# A nanobody interface with a *Geomicrobium* DinB-like protein

Target, a DinB-like domain-containing protein from an unclassified *Geomicrobium* (possibly one domain of it): MQHDAFINDEVTQLCRLNDTTLTAPIAPEKWSIKEIIGHMYYWDGYLCEHVLPYIEESVSLPEFPSHDEFNQKAMEKIQRRSPKEVLQQFLRQRRKLITAFSKHPDSLVFTIREGLEDVPYTIQQLRHDFLEHDEHHLLQIRQFLSDRSVDSPNS

Starting binder, a 119-residue nanobody (VHH): QVQLAETGGGLVQPGGARTLSCAASESITRIIPLGWYRQAPGKPRELVAEIYRNGKTNYGDSLKGRFTISRDNAANTVNLQMNNLAPEDTALYYCNAVKKILDYERDYWGQGTQVTVSS

The site combines a helical face of the target, bearing His39, Trp43, His67, Asp129, Phe130, Glu132, His133, His136 and His137, with a strand region from Glu114 to Tyr121. The binder's CDR3 lies against the helices, while CDR1 and CDR2 meet the strands. Both chains are numbered sequentially, without an antibody numbering scheme, and all edits are to the binder.

All structures and effects on binding come from computational prediction, not measurement.

## The CDR3 tip and the histidine cluster

Round 1 applies R30P/L102S/D103V/Y104N to the starting design, and predicted affinity falls sharply. In the starting design, binder Arg30 pairs with target Asp129, Leu102 rests among target Trp43, His67, Phe130 and His133, Asp103 hydrogen-bonds to target His39, His133 and His137, and Tyr104 lies against target Glu132 and His136. The variant yields no reliable pose, plausibly because charge pairing, hydrophobic bulk and hydrogen bonding are removed together.

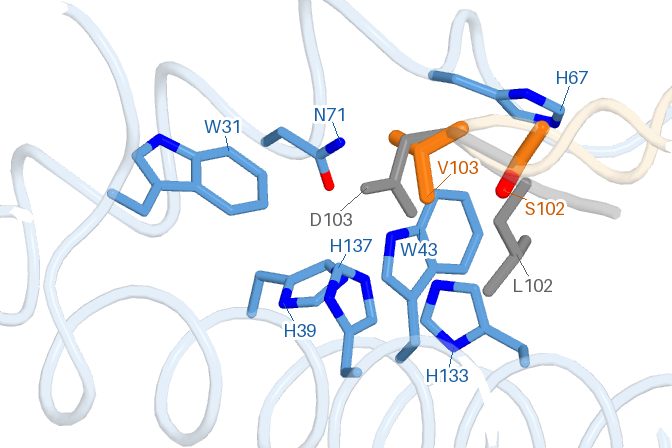
D103V and L102S, laid onto the earlier pose near target His39, Trp43 and His133, with old side chains gray, new ones orange and target residues blue. The close-ups each come from a single predicted structure, whose polar contacts are dashed; a bond that most other predictions lack is treated as absent in the text.

In round 2, Y52T/D103E comes out far ahead in the prediction and becomes the running best. Binder Glu103 keeps the histidine hydrogen bonds of Asp103, adds one to target Asn71, and packs against His67 and His133. Its extra methylene probably helps the carboxylate reach into this polar cluster. CDR2 position 52 has no consistent target contact before or after, although an indirect contribution is possible.

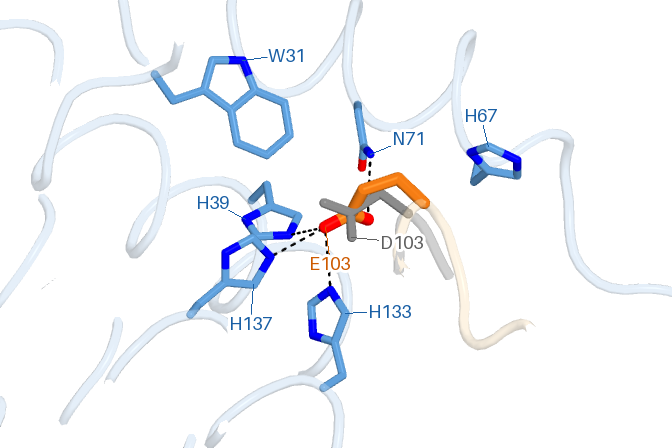
D103E with target His39, His67, Asn71, His133 and His137.

N54R/L102N, in round 3, is expected to reduce affinity greatly. Binder Leu102 sits against target Trp43, Phe64, Phe130 and His133, whereas Asn102 contacts Trp43 and His67 and hydrogen-bonds to Asn71. A polar amide seems a poor match for the aromatic pocket. CDR2 position 54 only grazes the target with either side chain, and the salt bridge from binder Arg71 to target Glu117 is lost.

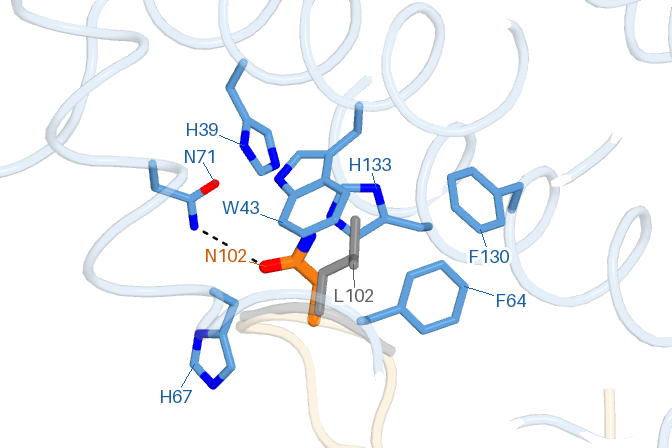
L102N with target Trp43, Phe64, Asn71 and Phe130.

Round 4 introduces R30K/R53T/N54H/L102H, which is predicted to be severely damaging. No dependable pose emerges. The edits remove the charge with which binder Arg53 pairs with target Glu114 and Glu117, change the partner of target Asp129, and offer the aromatic pocket a polar ring. Any of these could contribute.

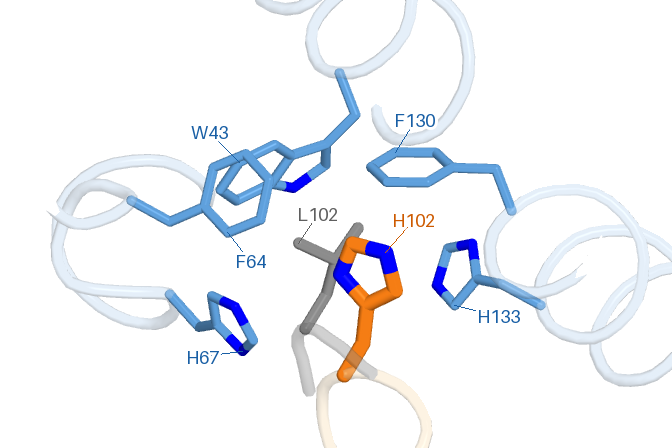
L102H with target Trp43, Phe64, Phe130 and His133.

## The surface around target Asp129 and Glu132

With R30S/I101Y in round 5, the design falls far behind in the prediction. In CDR1, Arg30 lies along target Val119, Tyr121 and Gln125 and bridges to Asp129, but the short, neutral Ser30 merely brushes Val119 and Tyr121. Binder Tyr101 keeps the isoleucine's packing against target Asp129 and Glu132 and adds His133. The lost arginine is the likelier cause, though the edits are not separated.

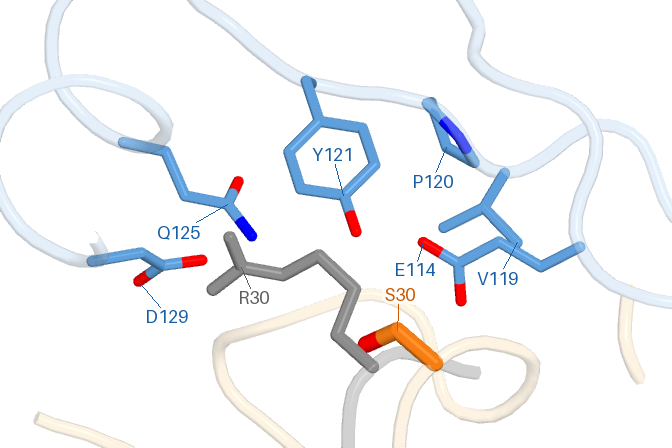
R30S with target Val119, Tyr121, Gln125 and Asp129.

Predicted affinity drops steeply for L102F/Y108R in round 6. Phenylalanine may be too bulky for the pocket that holds binder Leu102, and the second edit removes the tyrosine that hydrogen-bonds to target Glu132. The model cannot place the variant with confidence, so neither explanation can be checked.

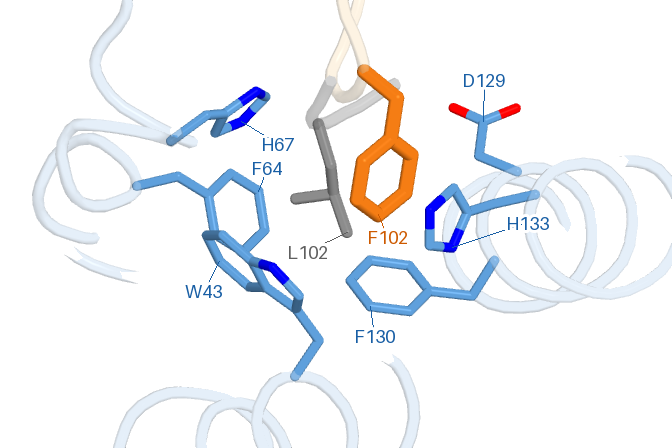
L102F with target Trp43, Phe64, Phe130 and His133.

Round 7 tests L102I/Y108R, also predicted to be highly damaging. Again the pose is uncertain, even though isoleucine preserves leucine's size and hydrophobicity. Suspicion falls on the shared Y108R, despite the apparent charge match with target Glu132, but isoleucine's branching near the backbone could also matter.

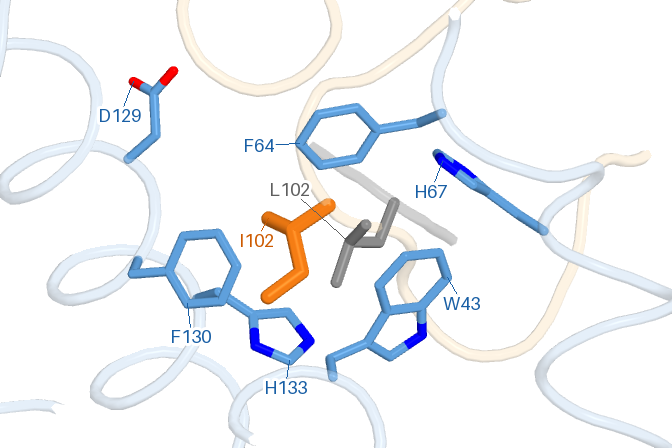
L102I with target Trp43, Phe64, Phe130 and His133.

In round 8, R30K/E103M is expected to reduce affinity markedly. Methionine cannot reproduce the hydrogen bonds between binder Glu103 and the target histidines. Lysine keeps the charge of binder Arg30 but lacks its flat guanidinium group. With no trustworthy pose, both remain candidate causes.

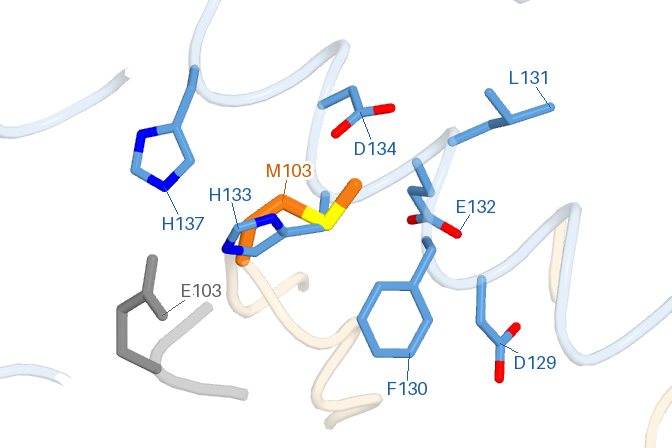
E103M, laid onto the earlier pose near target Phe130, His133 and His137.

## CDR1 and the target strands

Round 9 brings T29L/P33I, which is predicted to be advantageous and is carried forward as the running best. Binder Thr29 touches target Val119, while the larger Leu29 packs against Glu117 and Pro120, probably covering more nonpolar surface. Position 33 stays out of regular contact. Binder Arg30 also reaches target Pro120, and the backbone of binder Gln1 hydrogen-bonds to target Glu132. The gain comes despite lost salt bridges from binder Arg53 and Arg71 to target Glu117, and from binder Lys99 to target Glu132.

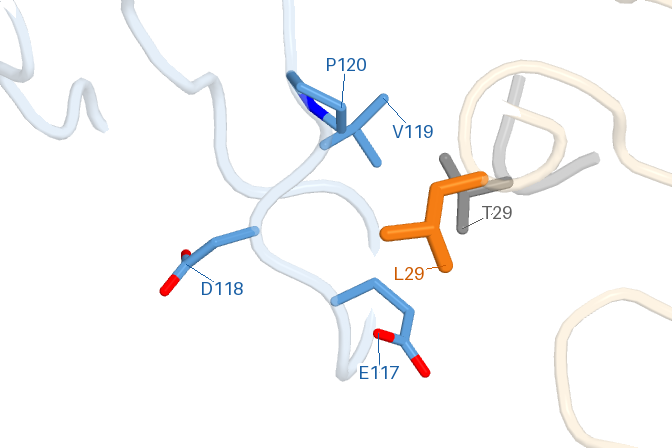
T29L with target Glu117, Val119 and Pro120.

R30H/L102I/Y104N/R106Y, in round 10, comes out far behind in the prediction. Binder His30 hydrogen-bonds to the backbone of target Pro120 but loses the Asp129 salt bridge. In CDR3, Ile102 gives up target Phe64 and a backbone hydrogen bond to His67, and Asn104 only skims His133 and His136, against which the tyrosine packs. Tyr106 trades a salt bridge with target Glu132 for packing on His136. The losses are too widespread to assign to one edit.

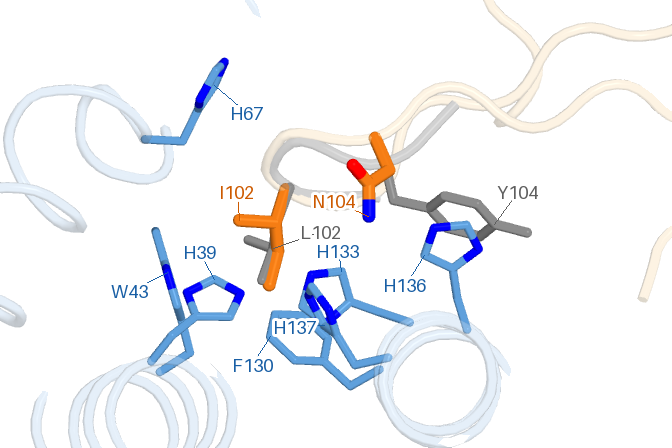
L102I and Y104N with target Trp43, Phe130, His133 and His136.

## CDR3 and the aromatic rings of the helical face

Predicted affinity falls with E26T/E103S in round 11. In CDR1, Thr26 turns a marginal contact with target Gln125 into a hydrogen bond. Binder Ser103, however, loses the bonds to target His39, His133 and His137 and makes only a backbone bond to His67. Serine is presumably too short to replace the carboxylate.

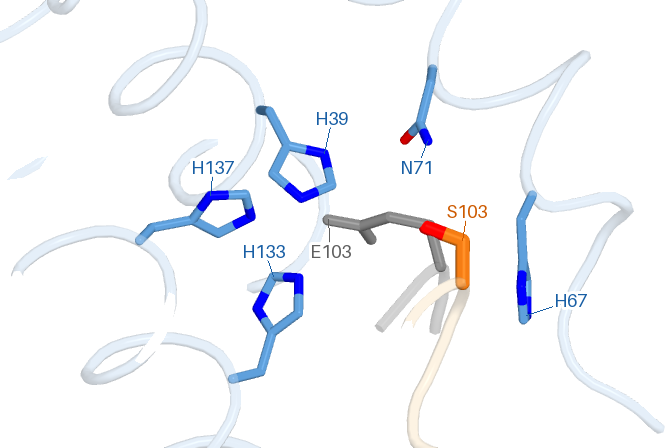
E103S with target His39, His67, His133 and His137.

Round 12 combines L102P/E103D, predicted to be strongly damaging. Binder Pro102 keeps target Phe130 and His133 but loses Trp43 and Phe64, and the backbone hydrogen bond shifts from His67 to His133. Asp103 still bonds to the same histidines as glutamate. Shortening both neighbors at once may leave the loop tip poorly seated.

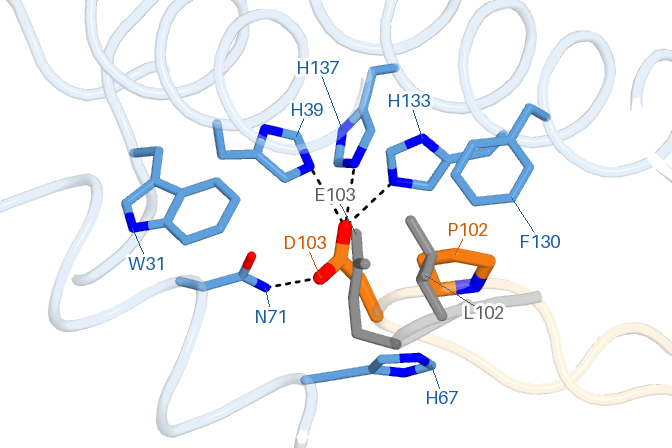
E103D and L102P with target His39, Phe130, His133 and His137.

For R53H/E103D in round 13, the prediction is a large loss of affinity. In CDR2, His53 no longer engages the target, giving up the arginine's salt bridge with Glu114 and its packing on Glu117. Binder Asp103 here bonds only to target His133, suggesting that the shorter acid holds the cluster less reliably.

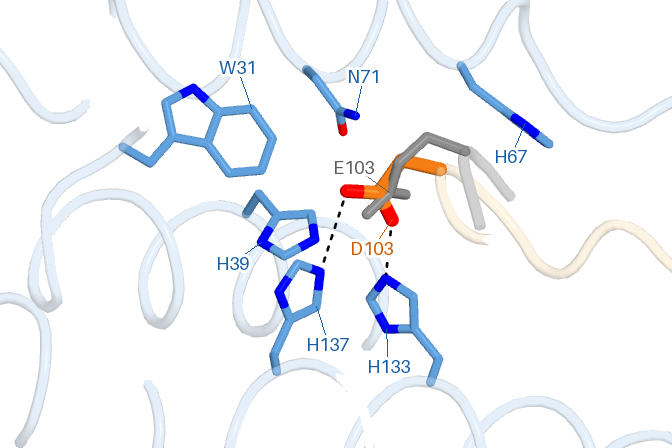
E103D with target His39, His133 and His137.

In round 14, L29S/Y108F is expected to reduce affinity substantially. Binder Ser29 touches target Val119 in place of Glu117 and Pro120. Binder Phe108, lacking the hydroxyl, loses its hydrogen bond to target Glu132 and scarcely contacts it. Weaker anchoring at both places would explain the result.

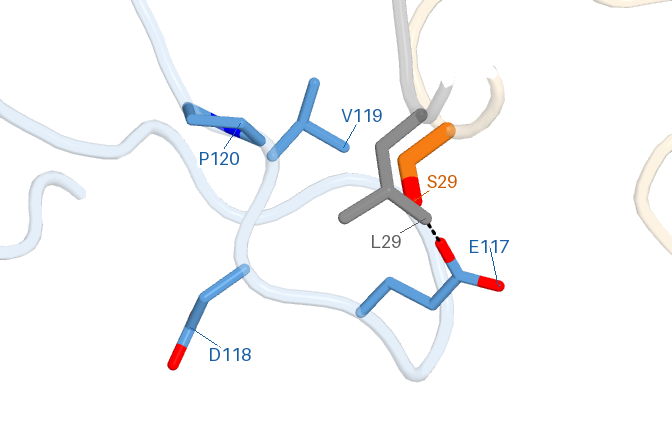
L29S with target Glu117, Val119 and Pro120.

I31F/L102P/Y104V/R106F, in round 15, is expected to enhance affinity and becomes the running best. Binder Phe106 exchanges the arginine's salt bridge for packing across target Glu132, His133 and His136, while the smaller Val104 retains His133 and His136. Binder Pro102 loses target Phe64 and the backbone bond to His67 but, unlike in round 12, keeps Trp43 alongside Phe130 and His133. Binder Ile101 now reaches target Phe130, and position 31 has no lasting contact either way. Proline evidently can fit in this setting, perhaps helped by Glu103 and the repacked neighbors.

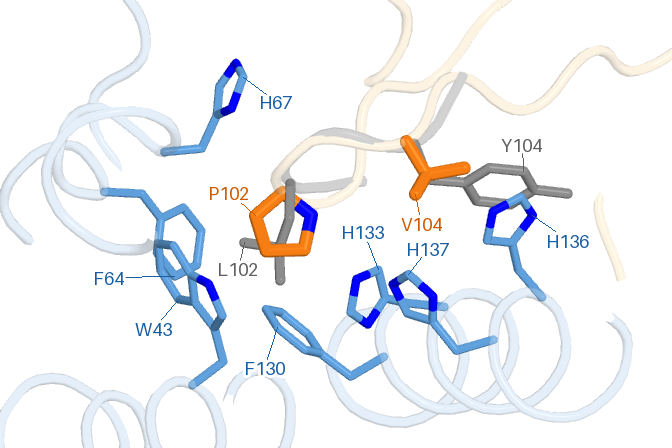
L102P and Y104V with target Trp43, Phe130, His133 and His136.

Round 16 applies V104F/F106R, and predicted affinity falls sharply. Binder Phe104 contacts the same histidines as valine, while Arg106 restores the salt bridge to target Glu132 at the cost of the ring's packing. Binder Pro102 loses target Trp43 and Phe130, and Ile101 loses Phe130. A small residue at 104 with a ring at 106 may therefore help seat the loop tip.

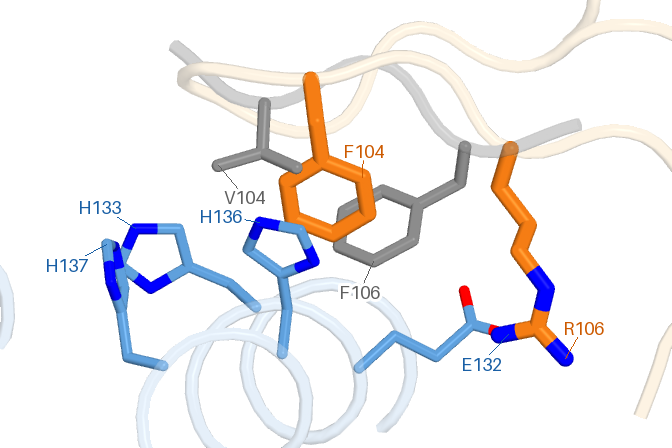
V104F and F106R with target Glu132, His133 and His136.

## The assembled interface

The best design overall is that of round 15, carrying T29L/I31F/P33I/Y52T/L102P/D103E/Y104V/R106F. It comes out far ahead of the start in the prediction, with a confidently modelled interface.

Final binder: QVQLAETGGGLVQPGGARTLSCAASESILRFIILGWYRQAPGKPRELVAEITRNGKTNYGDSLKGRFTISRDNAANTVNLQMNNLAPEDTALYYCNAVKKIPEVEFDYWGQGTQVTVSS

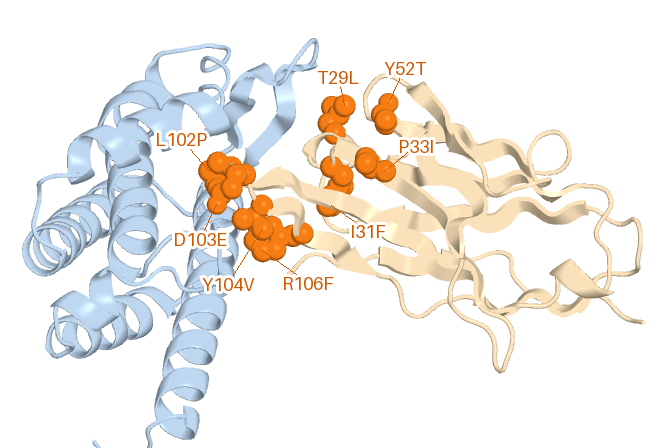
The final complex, with the target pale blue, the binder pale orange and side chains that differ from the start as orange spheres.

Every round changes several positions, so individual preferences remain inferences. In CDR3, the predictions favor glutamate at 103, facing target His39, His133 and His137, beside a compact nonpolar residue at 102, against Trp43 and Phe130. Leucine serves there, as does proline when accompanied by Glu103, Val104 and Phe106. The last two cover target His133 and His136, and binder Tyr108 supplies a hydroxyl to target Glu132.

Elsewhere, the predictions favor leucine at binder position 29 against target Pro120, and positive charges facing target Asp129 (binder Arg30 and Lys99) and Glu114 (binder Arg53). They disfavor designs that replace Arg30, Arg53 or Tyr108, put a polar or aromatic residue at 102, or shorten or neutralize Glu103. Salt bridges alone are a poor guide, since the favored designs give up some at target Glu117 and Glu132 while gaining packing.